Target, bacterial thioredoxin 2: MSTQTITSENFRDTIDKDGIVLLDFWADWCGPCKRFSPVYEQVSEEYPDHVFGKIDTEANQELAAGLQIQSIPTLMAFRDGILVYRDAGALPPRR

Starting nanobody, numbered sequentially rather than by an antibody scheme: DVQLQASGGGSVQAGGSLRLSCVASQNISDFMVMGWYRQVPGSQRERVALILFGIPLYAGSVEGRFTISRDNAKNSIYLQMNNLKPEDSAVYYCRALSSSGYWGQGTQVTVSS

Predicted complex (target, then binder):
Amino acid sequence: MSTQTITSENFRDTIDKDGIVLLDFWADWCGPCKRFSPVYEQVSEEYPDHVFGKIDTEANQELAAGLQIQSIPTLMAFRDGILVYRDAGALPPRR
Amino acid sequence: DVQLQASGGGSVQAGGSLRLSCVASQNISDFMVMGWYRQVPGSQRERVALILFGIPLYAGSVEGRFTISRDNAKNSIYLQMNNLKPEDSAVYYCRALSSSGYWGQGTQVTVSS
Repeated sequence: MSTQTITSENFRDTIDKDGIVLLDFWADWCGPCKRFSPVYEQVSEEYPDHVFGKIDTEANQELAAGLQIQSIPTLMAFRDGILVYRDAGALPPRR
Repeated sequence: DVQLQASGGGSVQAGGSLRLSCVASQNISDFMVMGWYRQVPGSQRERVALILFGIPLYAGSVEGRFTISRDNAKNSIYLQMNNLKPEDSAVYYCRALSSSGYWGQGTQVTVSS
């Protein structure tokens, strides 16, 4: 019912799970990330059937670079292993 | 300060549909989370549906029957409620959350068996 720490070691297995997997990319120096974190944690407790991951971009720099994370906070969502949302500032999905 | 105005409640027979609306007093693109909660008298408010950035999330009891949506041009979110059941009867509250949390006035939904 809480957030999970995601690293390069468990990233692939995490995003391949059935259902919805959310990933919050953050760093300690990021003020907006720290303001978002309690909201993300609250939602994770309310939706226990989904995976709410957190990725420390400072500790996982190669993973963040490979995913082209250029700003934080960034939120990604996978459904059944397919990336369905990527939101570095509340942009709606493209069609 | 943000005001949220919920509307669209009413009485329907089981199996029917309702559409709830929530209009915000400021630009809704500023909120990280918007969504709907509901409360039956004597119980705590329970989650129904949220939009987290652009991602809809649903309580298991309503998934497949309810659809949350967002219209930034109208500063509104909506909850389309289909195949309503008597257990969906409650006061429905709109919520918006960023650095501060805001609740709207409730709108009553009553589903007859």

All structures and binding changes here are computed predictions, and none has been checked by measurement.

## Step 1: Tyr58

Problem: Leucine replaces the binder's Tyr58, a CDR2 residue that grazes target Tyr47. Would you keep or drop this swap?

Solution: Drop it; predicted binding suffers. No reliable pose emerges, which losing so faint a contact hardly explains.

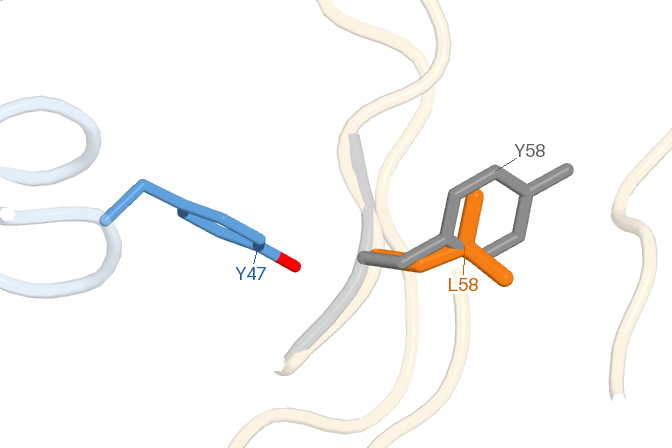
Leucine (orange) in place of Tyr58 (gray), overlaid on the earlier pose beside target Tyr47 (blue). Throughout, dashed lines are the polar contacts of just the one model drawn; the text counts only contacts that most of the models share.

## Step 2: Arg95

Problem: Glutamine replaces CDR3's Arg95, which brushes the target's Gln42 and Glu46. Stronger binder, weaker binder, or no change?

Solution: Weaker, by prediction, with the pose uncertain. Losing a positive charge near acidic Glu46 may be the cause.

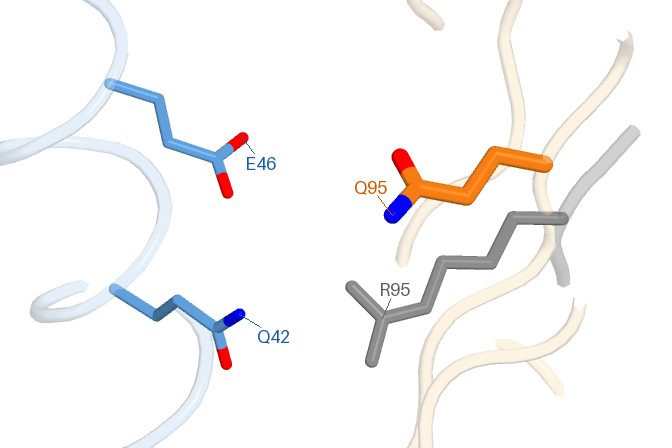
Glutamine in place of Arg95, near target Gln42 and Glu46.

## Step 3: Leu52

Problem: CDR2's Leu52 rests against target Phe36, Tyr40 and Leu75. With glutamate there, does the binder bind more or less avidly?

Solution: Far less avidly, the prediction suggests. No convincing pose appears, probably because burying a charge among greasy side chains is costly.

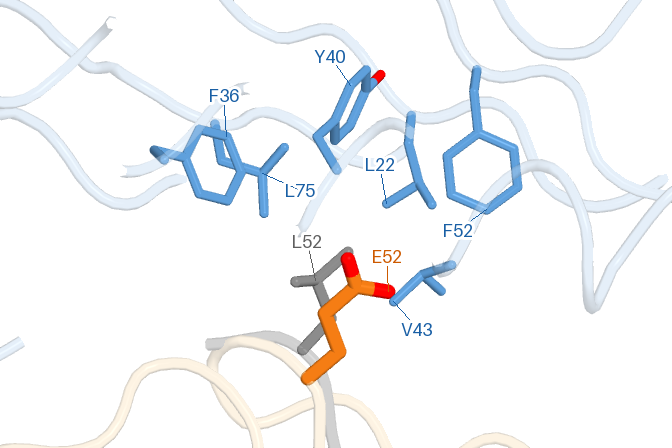
Glutamate in place of Leu52, with target Phe36, Tyr40 and Leu75.

## Step 4: Leu50 and Gly54

Problem: In CDR2, valine replaces Leu50, which touches target Val43 and Tyr47, and aspartate replaces Gly54, whose backbone hydrogen-bonds to target Tyr85. Could you tell me whether affinity improves?

Solution: No, predicted affinity drops. Val50 keeps only Tyr47, and Asp54 touches Tyr85 without the hydrogen bond. The pose shifts, making new contacts elsewhere but pulling the binder's Leu52 off its partners. Either swap could be responsible.

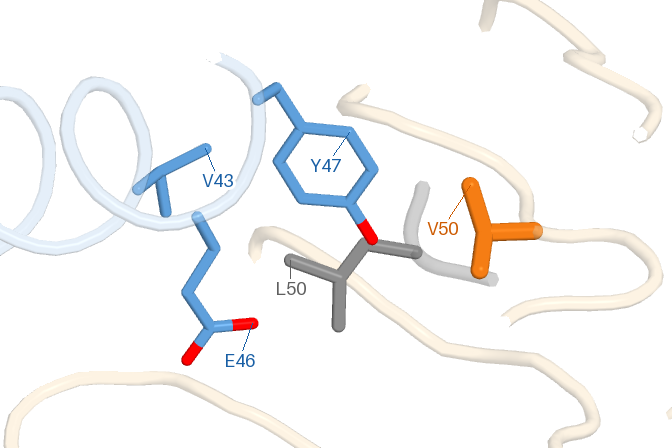
Valine in place of Leu50, near target Val43 and Tyr47.

## Step 5: Ile55 and Pro56

Problem: In CDR2, methionine replaces Ile55, which nestles against target Leu22, Leu75, Ala77 and Tyr85, and leucine replaces Pro56, which has no lasting contact. Does this improve binding?

Solution: No, modelled binding worsens. Met55 loses Leu75, and Leu56 finds no steady partner. The binder's Leu97 gains target Gln42, but its Leu50, Leu52 and Leu57 each lose a contact, suggesting that the pair disturbs the loop's fit.

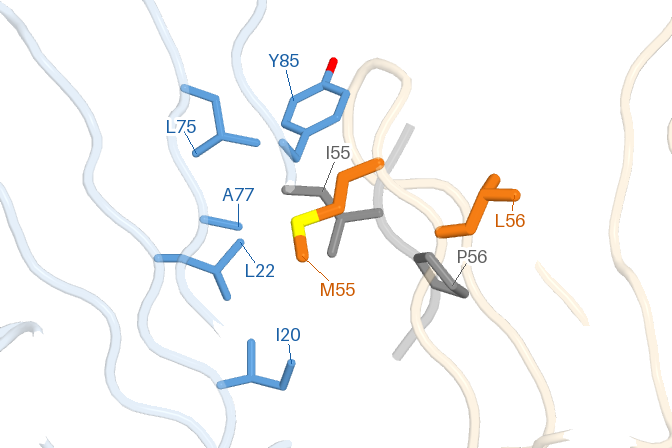
Methionine and leucine in place of Ile55 and Pro56, with target Leu22, Leu75, Ala77 and Tyr85.

## Step 6: Tyr58

Problem: Histidine takes the place of the binder's Tyr58, at the fringe of target Tyr47. Keep it or drop it?

Solution: Drop it; computed binding suffers, and the pose is unresolved. A smaller, more polar ring apparently cannot stand in for tyrosine.

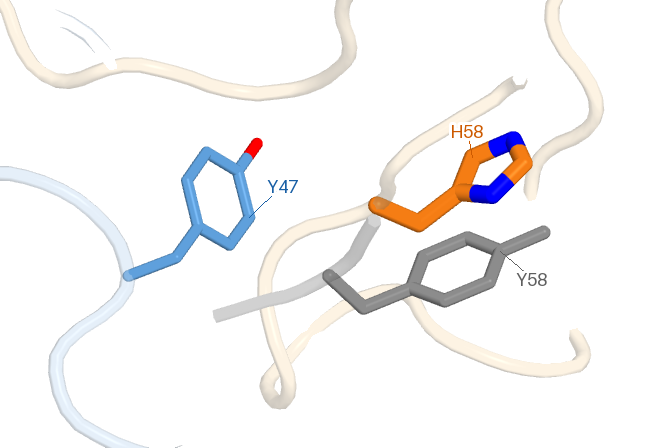
Histidine in place of Tyr58, beside target Tyr47.

## Step 7: Ile55

Problem: Alanine replaces the binder's Ile55, which contacts target Leu22, Leu75, Ala77 and Tyr85. Which bin: stronger, weaker or unchanged?

Solution: A weaker predicted binder, lacking a dependable pose. A lone methyl group likely leaves this hydrophobic patch underfilled.

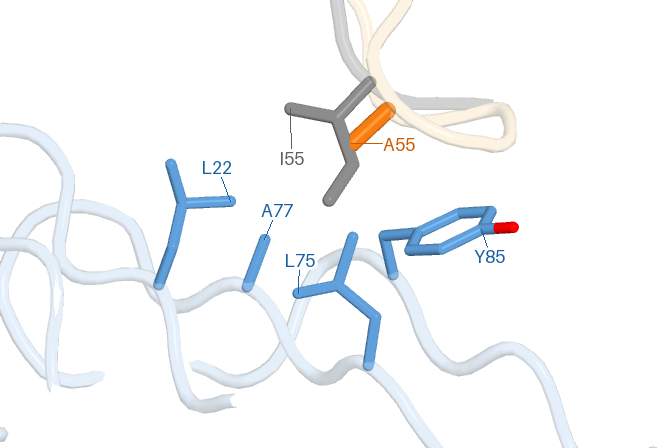
Alanine in place of Ile55, with target Leu22, Leu75, Ala77 and Tyr85.

## Step 8: Leu50 and Arg95

Problem: The binder gets tryptophan in place of Leu50, which meets target Val43 and Tyr47, and histidine in place of Arg95, which skims Gln42 and Glu46. Does it bind more or less avidly?

Solution: Much less avidly, in the model, and no clear pose forms. Tryptophan may crowd the target's helix while histidine gives up charge, but their effects cannot be separated.

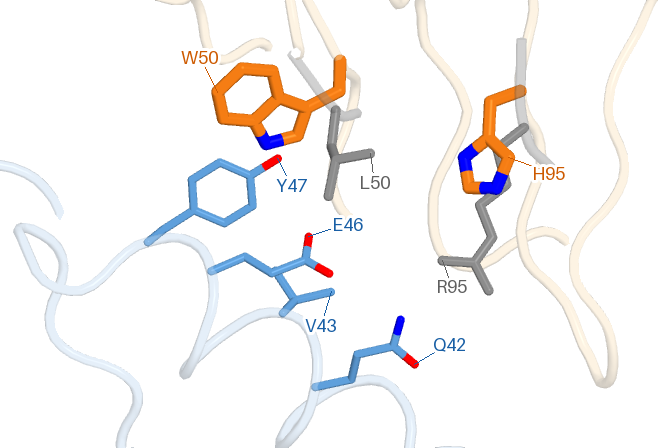
Tryptophan and histidine in place of Leu50 and Arg95, with target Gln42, Val43, Glu46 and Tyr47.

## Step 9: Pro56 and Leu57

Problem: In CDR2, leucine replaces Pro56, which has no stable partner, and arginine replaces Leu57, which lies against target Ile20, Leu22 and Tyr47. Would you say affinity improves?

Solution: No, predicted affinity drops sharply, leaving no trustworthy pose. Arginine plausibly suits this oily patch poorly, though losing the proline may also loosen the loop.

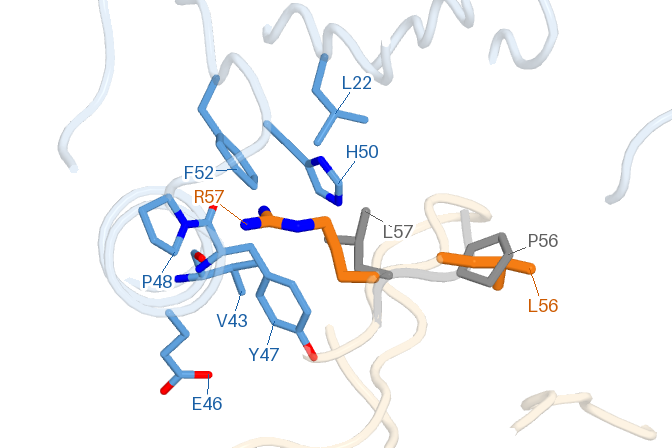
Leucine and arginine in place of Pro56 and Leu57, overlaid on the earlier pose near target Leu22 and Tyr47.

## Step 10: Met32

Problem: CDR1's Met32 leans on target Phe36. Does leucine in its place improve binding?

Solution: No, predicted binding worsens, and the pose is in doubt. Both residues are hydrophobic, so leucine's shorter, branched shape may be the problem.

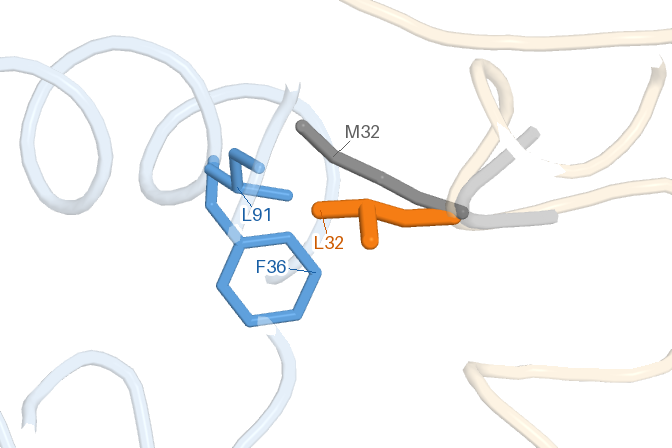
Leucine in place of Met32, near target Phe36 and Leu91.

## Step 11: Phe53

Problem: Proline replaces CDR2's Phe53, which contacts target Phe36, Leu75 and Asp87. Would you keep this variant?

Solution: Drop it; modelled binding suffers badly, with no credible pose. Proline removes a large hydrophobic side chain and constrains the backbone, perhaps distorting the loop.

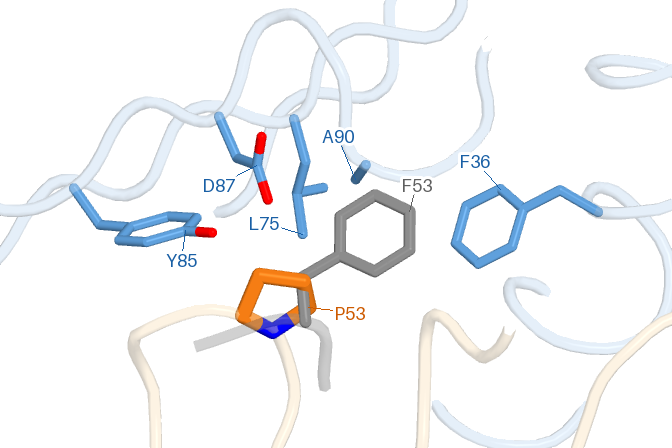
Proline in place of Phe53, with target Phe36, Leu75 and Asp87.

## Step 12: Tyr58

Problem: Isoleucine replaces the binder's Tyr58, which only just reaches target Tyr47. Stronger, weaker or no change?

Solution: Weaker in the prediction, with no settled pose. Leucine, histidine and isoleucine all fall short, so tyrosine may support the binder's own structure; its target contacts offer little explanation.

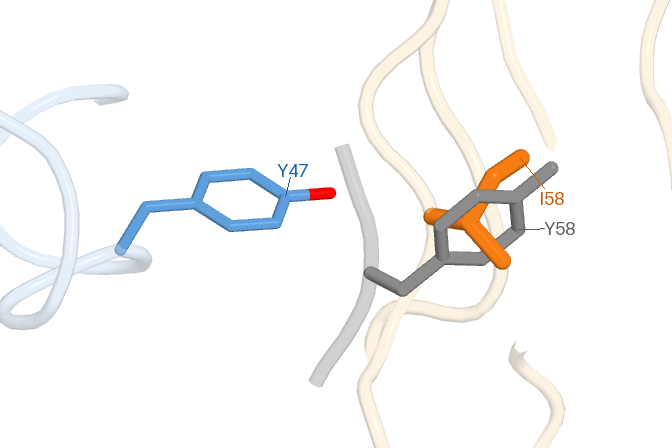
Isoleucine in place of Tyr58, beside target Tyr47.

## Step 13: Ile55 and Leu97

Problem: Valine replaces the binder's Ile55, which touches target Leu22, Leu75, Ala77 and Tyr85, and glycine replaces CDR3's Leu97, which touches Val39. Is binding more or less avid?

Solution: Less avid, as modelled. The binder docks differently, with Val55 on Phe36 and Leu75 and Gly97 holding nothing steadily. Both swaps trim hydrophobic surface, which may weaken the original pose.

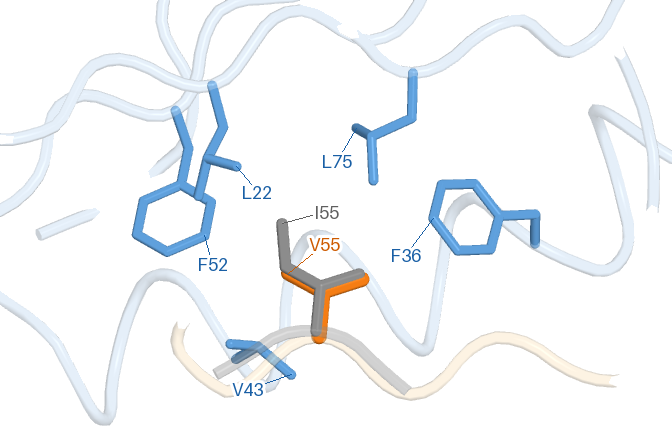
Valine in place of Ile55, with the old binder overlaid on the new pose near target Phe36 and Leu75.

## Step 14: Phe53

Problem: Methionine replaces the binder's Phe53, next to target Phe36, Leu75 and Asp87. Can you tell me whether affinity improves?

Solution: No, predicted affinity is about steady, so the starting sequence remains the best design so far. Met53 retains only Phe36. Unlike proline, a flexible hydrophobic side chain reaching that ring seems sufficient.

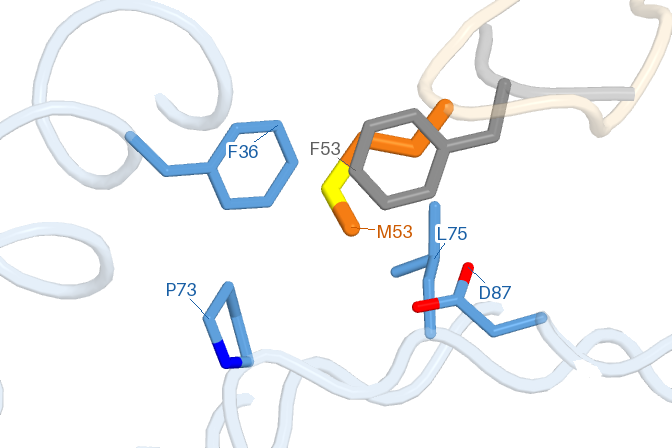
Methionine in place of Phe53, with target Phe36, Leu75 and Asp87.

## Step 15: Arg95

Problem: The binder's Arg95 lightly touches target Gln42 and Glu46. Does phenylalanine in its place improve binding?

Solution: No, computed binding is far worse, and no firm pose results. Like glutamine and histidine, phenylalanine lacks the long, positively charged side chain that this polar spot appears to prefer.

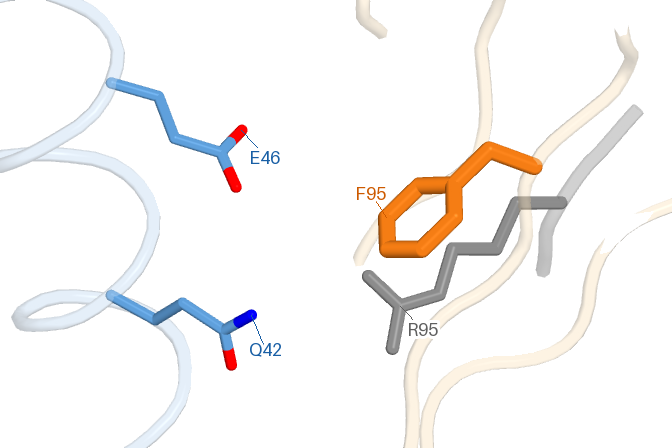
Phenylalanine in place of Arg95, near target Gln42 and Glu46.

## Step 16: Gly101

Problem: Glutamate replaces CDR3's Gly101, which has no consistent target contact. Keep or drop?

Solution: Keep it; predicted binding improves, making this the best design so far. Glu101 brushes target Gln42, and the binder's Phe53 gains target Leu91. These small additions explain little, though replacing a flexible glycine might steady the loop.

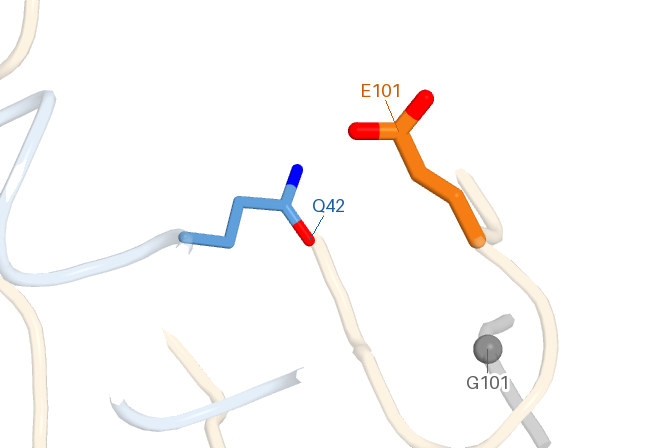
Glutamate in place of Gly101, near target Gln42.

## Step 17: Ile55

Problem: In the Glu101 design, Ile55 contacts target Leu22, Leu75 and Tyr85. How would you sort tyrosine in its place: stronger, weaker or unchanged?

Solution: A much stronger predicted binder, and the swap carries forward. Tyr55 gives up Leu75 but spans Ile20, Leu22, Ala77, Val84 and Tyr85, while the binder's Arg47 gains packing against target Glu46. The broad ring probably covers these hydrophobic strands better than the smaller side chains tried here.

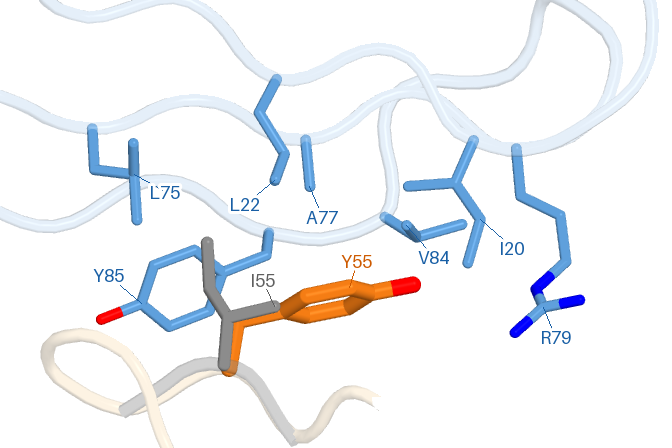
Tyrosine in place of Ile55, with target Ile20, Leu22, Ala77, Val84 and Tyr85.

## Step 18: Met32 and Ser99

Problem: On top of Glu101 and Tyr55, phenylalanine replaces Met32, now touching target Arg35, Phe36 and Val39, and aspartate replaces CDR3's Ser99, which lacks a steady partner. Does the binder bind more or less avidly?

Solution: More avidly, the prediction says, and both swaps stay. Phe32 keeps those contacts and adds Leu91 and Pro92, plausibly offering a reach that leucine lacks. Asp99 forms a salt bridge with Arg35. Either or both could account for the gain.

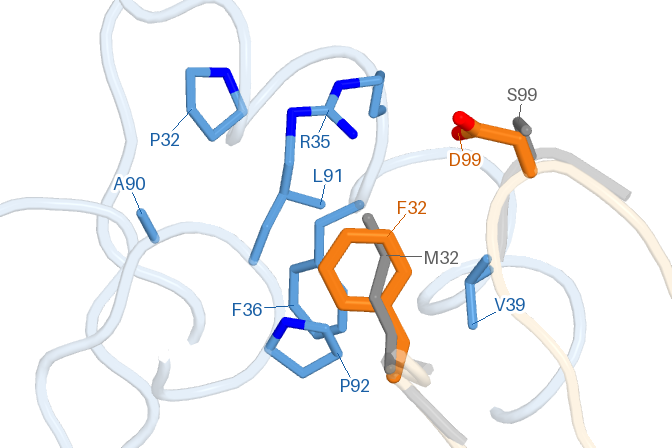
Phenylalanine and aspartate in place of Met32 and Ser99, with target Arg35, Phe36, Val39, Leu91 and Pro92.

## What this target wants

The best design overall carries Phe32, Tyr55, Asp99 and Glu101. It is predicted to bind far better than the start, with a confidently modelled interface.

Final sequence: DVQLQASGGGSVQAGGSLRLSCVASQNISDFFVMGWYRQVPGSQRERVALILFGYPLYAGSVEGRFTISRDNAKNSIYLQMNNLKPEDSAVYYCRALSDSEYWGQGTQVTVSS

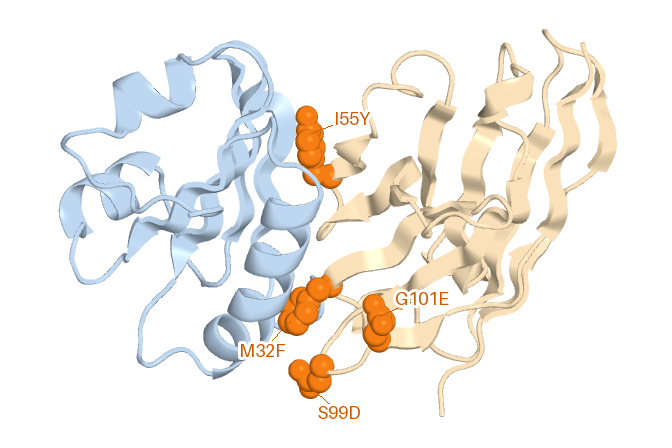
The final complex, with the target pale blue, the binder pale orange and the changed side chains as orange spheres.

The predictions favor a hydrophobic CDR2. The binder's Leu50, Leu52 and Leu57 cover target residues including Ile20, Leu22, Phe36, Val43 and Tyr47. Position 53 accepts phenylalanine or methionine against target Phe36, and Gly54 offers a backbone hydrogen bond to target Tyr85. Tyrosine at 55 brings the largest predicted gain from a single swap, and phenylalanine at 32 extends the packing, though it is only tested alongside Asp99.

Around that core, the predictions favor complementary charges. The binder's Arg95 pairs with target Glu46 and hydrogen-bonds to Gln42, Asp99 pairs with target Arg35, and Glu101 helps for less obvious reasons. The binder's framework residues, never varied, also take part: Tyr37 and Arg47 hydrogen-bond to target Glu46, and Glu63 forms a salt bridge with target Arg79.

The predictions argue against putting charges into the hydrophobic core, shrinking position 55, or placing proline at 53 or leucine at 32. They also favor keeping Tyr58 and Arg95, however faint their starting contacts look.